Mutational analysis of a nanobody designed against a phage repressor

The target is a phage repressor from Gammaproteobacteria.

Target sequence: MYRVEVLDVSASAGTGHIQGSDVIDVIHAIEYNSDQALTLFGGRTSSGVKVINVRGDSMASTIEAGDLIFVDVNVNEFDGDGIYVFGFDGKVYVKRLQMIPDQLLVISDNPKYREWNITKENEHRFYVYGKVLISQSQSFKRHG

Starting nanobody (VHH), numbered sequentially along the chain: EVQLVESGGGLVQAGGSLRLSCVASGITIENAPLAWYRQPPGNERDWVATIRKTNVKYADSVKGRFTVSRDNAKNTLYLQMNSLEPEDTATYYCWDMKRIIWGQGTLVTVSS

All structures here are computed, and every effect on binding is a prediction drawn from them rather than a measurement.

Step 1. N31D leaves the ranking essentially unchanged from the starting design. Binder position 31 lies in CDR1, and neither asparagine nor aspartate keeps a consistent contact with the target. The two side chains are similar in size and shape, so the main change is an added negative charge, which appears to have no partner on the target to attract or repel. The starting design remains the current lead.

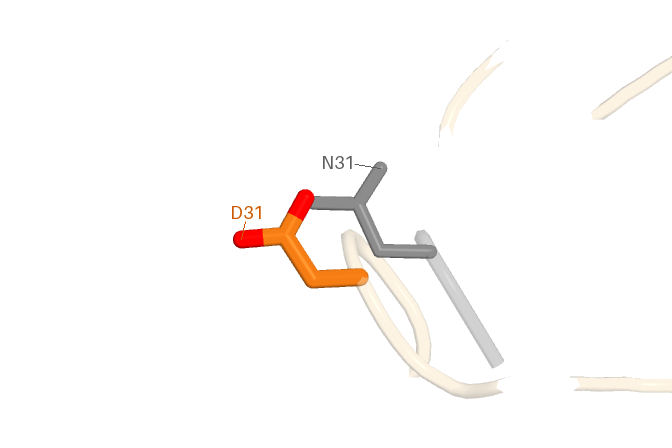
N31D, with no target residue near enough to be drawn; close-ups show the old side chain in gray, the new one in orange and target residues in blue. Here and below, any dashes link polar atoms that lie close in one sampled model; the text counts only contacts that most of the models share.

Step 2. T50E + I100V ranks far lower than the current lead. Before the change, T50 in CDR2 rests against target H124 and hydrogen bonds to its backbone, while I100 in CDR3 lies against target V9, I18 and Y129. The variant cannot be placed reliably on the target, so its contacts are unknown. Glutamate may be too long and too highly charged for the space threonine occupies, and valine, one carbon smaller than isoleucine, offers less nonpolar surface. Because the mutations arrive together, the loss cannot be assigned to either. Neither is kept.

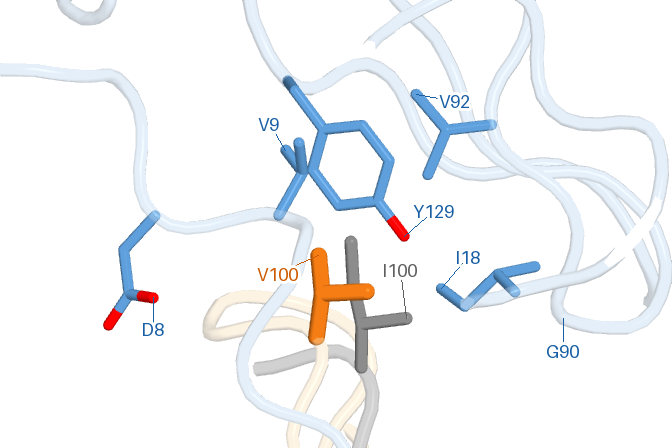
The I100V mutation, shown with target D8, V9, I18, G90, V92 and Y129.

Step 3. M97F is predicted to improve binding by a large margin. In CDR3, M97 contacts target R125 and forms a hydrogen bond from its own backbone to target Y129. F97 preserves both interactions and also reaches target Y127, although binder W95 loses its contact with target D89. A flat, rigid ring is well suited to lying against arginine and tyrosine side chains, and fuller coverage of this patch plausibly explains the gain. The M97F design becomes the current lead.

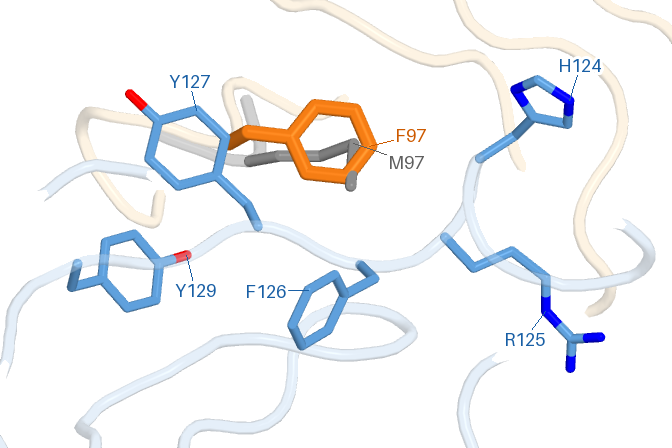
M97F beside the target segment containing H124, R125, F126, Y127 and Y129.

Step 4. With F97H, the design comes out behind in the prediction. Histidine retains the contacts of phenylalanine with target R125 and Y127, as well as the backbone hydrogen bond to target Y129. Binder R52 even gains a hydrogen bond to the backbone of target H124, so the contact pattern alone does not account for the decline. One possibility is that the smaller, more polar ring costs more to remove from water and provides less hydrophobic surface. F97 is retained.

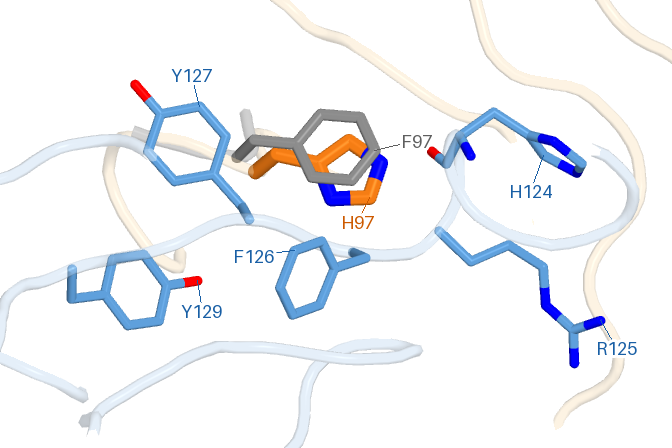
F97H, with target R125, Y127 and Y129 among the residues drawn.

Step 5. I101F ranks lower than the current lead. I101, in CDR3, has no persistent contact with the target, whereas F101 touches A11 in a target loop. The new contact does not explain the result. The bulkier ring may disturb how CDR3 sits against that loop, and the step shows that an extra contact need not bring better predicted binding. The mutation is dropped.

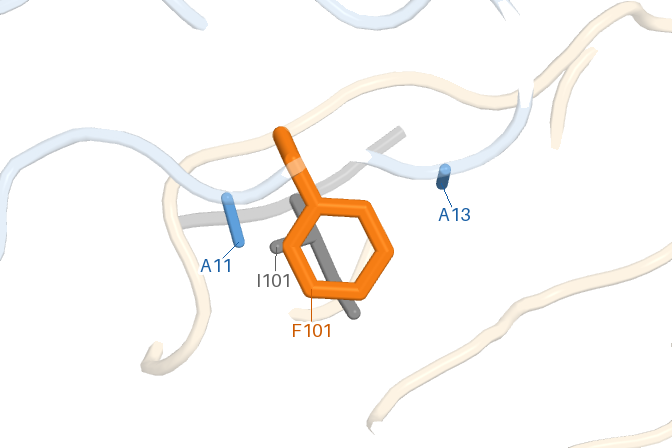
I101F near target A11 and A13, with the earlier binder superimposed on the new pose.

Step 6. F97K is predicted to impair binding severely. Phenylalanine at this CDR3 position lies against target R125 and Y127, but with lysine no dependable arrangement of the complex emerges. The mutation removes the aromatic face and, in the earlier geometry, would put a positive charge beside target R125. Lost packing together with charge repulsion is a reasonable inference, and would explain why lysine fares worse than the largely neutral histidine ring. The current lead keeps F97.

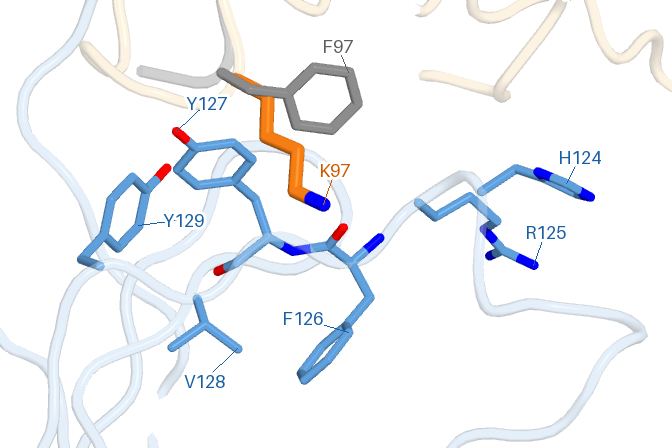
The F97K variant overlaid on the earlier design's pose, alongside target residues H124 through Y129.

Step 7. The K57L variant falls behind the current lead in the prediction. Both lysine and leucine at this CDR2 position contact target H124, so the contacts offer no clear cause. Branched leucine may fit against the histidine less comfortably than the slender, flexible lysine chain does. Greater hydrophobicity is evidently not enough to help here, and the mutation is not carried forward.

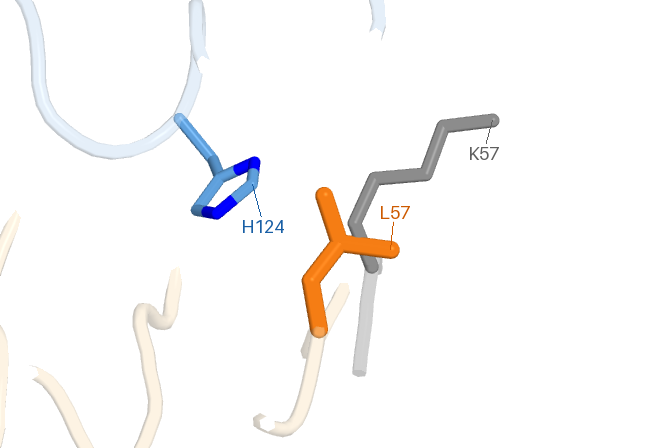
K57L next to target H124.

Step 8. K53G makes no appreciable difference to predicted binding. Position 53 belongs to CDR2 but does not steadily engage the target as either lysine or glycine. Removing the side chain eliminates a positive charge and allows the backbone more freedom, yet neither change seems to matter to the modeled interface. As at binder position 31, membership in a CDR does not by itself make a residue important. The current lead is unchanged.

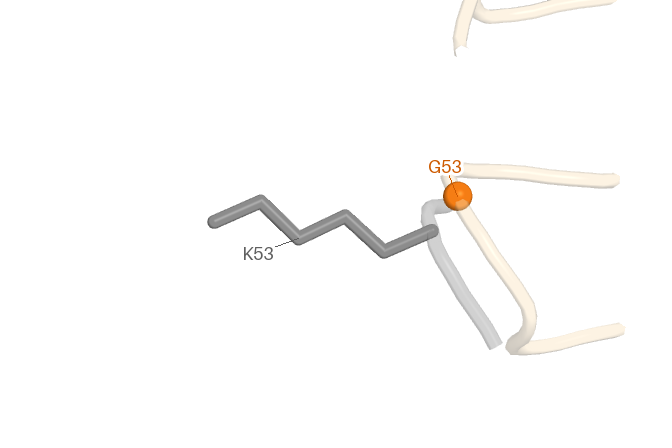
K53G, with no target residue close enough to appear.

Step 9. K98F comes out behind in the prediction. In the current lead, K98 in CDR3 only grazes target Y127 and Y129, and phenylalanine makes the same marginal contact. Unlike the ring at neighboring binder position 97, this one finds no close fit against the target. The contacts leave the decline unexplained, although exchanging a well-solvated lysine for a poorly buried hydrophobic group could carry a cost. K98 stays.

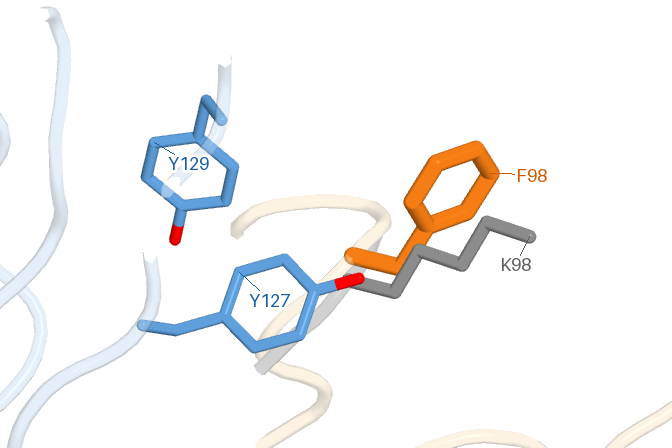
K98F, shown with target Y127 and Y129.

Step 10. R52K ranks about level with the current lead. R52 in CDR2 hydrogen bonds to the backbone of target F126, and lysine maintains that bond. Both side chains are long and flexible and end in a positively charged donor, which suits an exposed backbone carbonyl. The particular shape of arginine's tip therefore seems dispensable in this setting. With no advantage from the exchange, the current lead keeps R52.

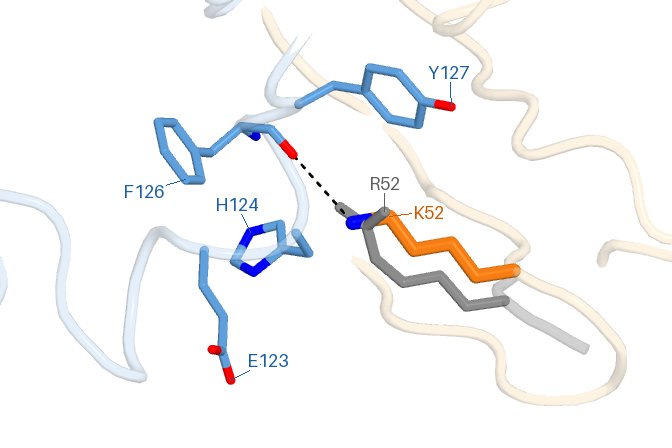
R52K and the nearby target residues E123, H124, F126 and Y127.

Step 11. R52Y is predicted to impair binding. The hydrogen bond to the backbone of target F126 disappears, and tyrosine establishes no lasting contact in its place. Tyrosine can also donate a hydrogen bond, but its hydroxyl is fixed on a rigid ring and is uncharged. Together with the tolerance for lysine, this suggests that binder position 52 needs a flexible, positively charged donor to reach the target backbone. The mutation is discarded.

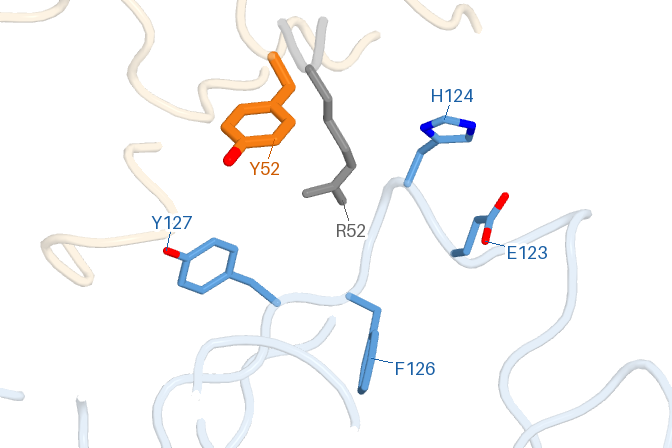
R52Y, drawn with target E123, H124, F126 and Y127.

Step 12. P33D + K57A ranks higher than the current lead. In CDR1, D33 lies against target Y127 as proline does, and in CDR2, A57 preserves lysine's contact with target H124. The new interactions appear elsewhere, as binder R52 gains hydrogen bonds to the backbones of target E123 and H124. The small alanine may let CDR2 settle closer to this helical stretch, or aspartate may help orient R52. Neither mutation is tested alone, so the gain belongs to the pair. Both join M97F in the current lead.

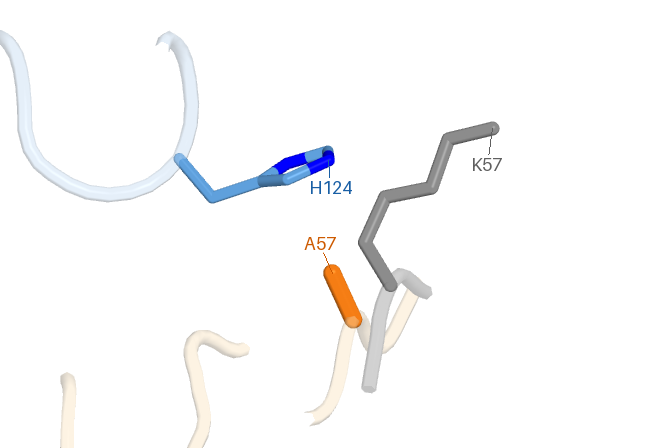
The K57A mutation beside target H124.

Step 13. T50N puts the design far behind in the prediction. Asparagine keeps the hydrogen bond from this CDR2 position to the backbone of target H124 but loses threonine's close packing with that residue. Other binder residues lose interactions too: A57 no longer touches target H124, F97 parts from target R125, and R52 gives up its bond to the backbone of target E123. A new hydrogen bond between binder D33 and target Y127 does not compensate. The compact, branched shape of threonine probably helps seat the target helix, a reading consistent with step 2, although that step does not isolate position 50. T50 is retained.

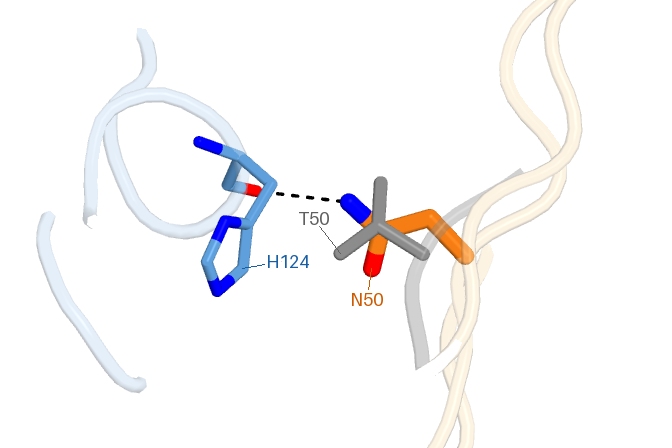
T50N, shown with target H124.

Step 14. I100R is predicted to improve binding. In the current lead, I100 in CDR3 makes nonpolar contacts with target V9, V92 and Y129. Arginine keeps those with V9 and Y129 and adds a hydrogen bond to the backbone of target D8, while its own backbone bonds to that of target S12. The contact with target V92 is lost, as are the bond from binder R52 to target H124 and the contact of binder W102 with target G90. Arginine's aliphatic stem appears to replace much of the isoleucine packing while its polar tip reaches the target loop. I100R is carried forward in the current lead.

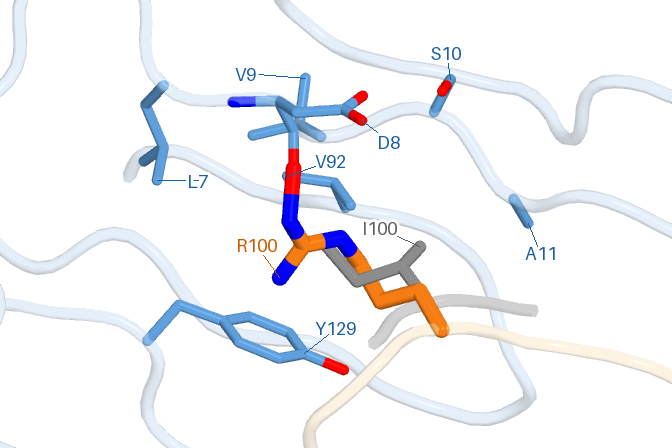
I100R with target residues L7 through A11, V92 and Y129.

Step 15. W95D ranks far lower than the current lead. W95 in CDR3 rests on target G90, where the absence of a side chain lets a broad ring approach the backbone closely. The aspartate variant yields no trustworthy model of the complex. It removes a large nonpolar surface and may also bring a negative charge near target D89, either of which could account for the loss. W95 remains in place.

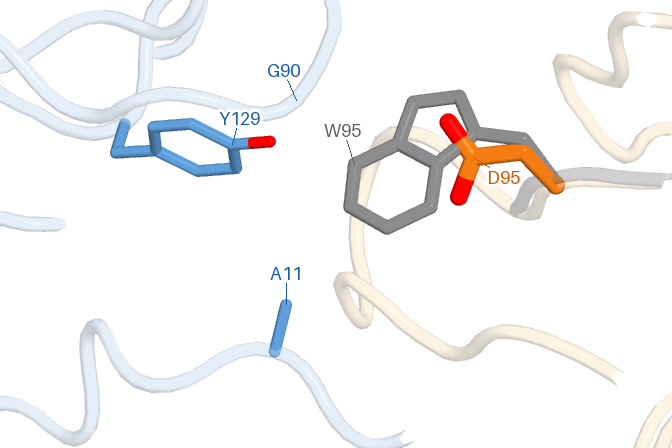
The W95D variant superimposed on the earlier design's pose, with target A11, G90 and Y129.

Step 16. For F97Q, the prediction is impaired binding. Glutamine retains the contact with target Y127 and the backbone hydrogen bond to target Y129, and adds a bond to the backbone of target H124, but it no longer lies against target R125. Elsewhere, binder W47 loses contact with target H124, while binder I101 gains contact with target S12. The added interactions apparently do not make up for the missing ring. Phenylalanine, which has now outranked methionine, histidine, lysine and glutamine at this CDR3 position, stays.

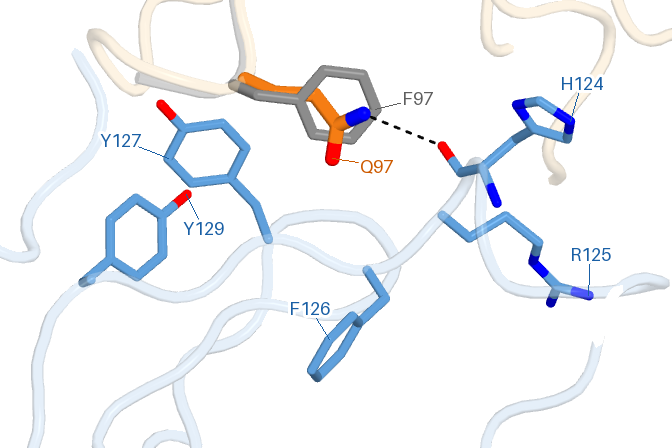
F97Q beside target H124, R125, F126, Y127 and Y129.

Step 17. D33E comes out roughly even with the current lead in the prediction. Either acidic side chain at this CDR1 position lies against target Y127. Elsewhere, binder I101 picks up a contact with target S12, and binder framework residue Q104 loses its contact with target G14. Position 33 seems to accommodate the extra methylene group without benefiting from it, so D33 is kept.

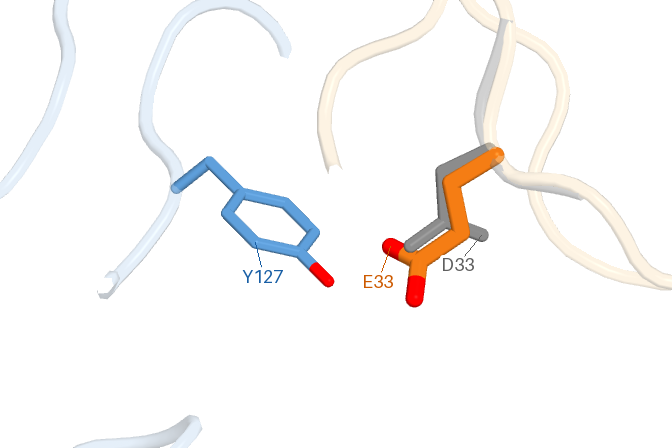
D33E next to target Y127.

The best design overall is the lead from step 14, which carries P33D + K57A + M97F + I100R. It ranks far higher than the starting nanobody, and its interface is predicted with confidence.

Final sequence: EVQLVESGGGLVQAGGSLRLSCVASGITIENADLAWYRQPPGNERDWVATIRKTNVAYADSVKGRFTVSRDNAKNTLYLQMNSLEPEDTATYYCWDFKRRIWGQGTLVTVSS

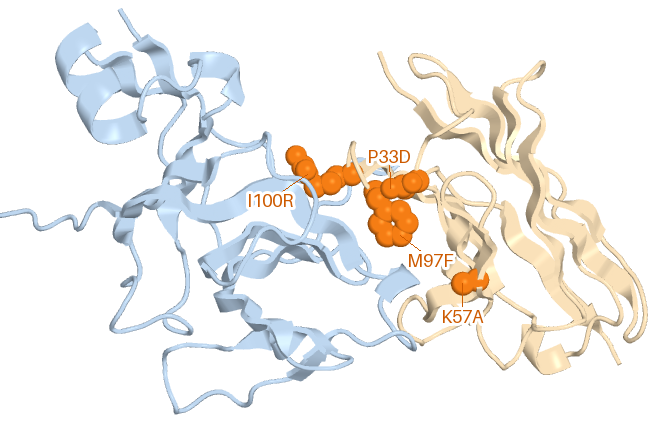
The whole final complex, with the target in pale blue, the binder in pale orange and the side chains that differ from the start as orange spheres.

The predictions favor a binder that covers the target stretch from E123 to Y129 while engaging the loops around D8 to G14 and D89 to G90. In CDR3, they favor a nonpolar aromatic ring at position 97 against target R125 and Y127, and tryptophan at 95 over target G90. At 100 they prefer arginine, whose stem can lie against target V9 and Y129 while its tip bonds to the loop backbone. In CDR2, they favor compact threonine at 50 against target H124 and a long, positively charged donor at 52 for the backbone of target F126. An acidic residue at binder position 33 and alanine at 57 are supported only in combination. Framework residues, left unmutated here, complete the modeled interface: binder Y37 bonds to target D89, W47 lies against target H124 and R125, W102 pairs backbone to backbone with target S12, and Q104 touches target G14.

The binder changes most strongly disfavored in the predictions are lysine at 97, aspartate at 95 and asparagine at 50, along with the T50E + I100V pair. Polar replacements at 97, tyrosine at 52, leucine at 57 and phenylalanine at 98 or 101 are also best avoided, while the changes tried at 31 and 53 offer nothing. On this target, added hydrophobic bulk or an extra hydrogen bond is not enough by itself, and the predictions favor side chains that preserve the close fit around target H124, R125 and Y127.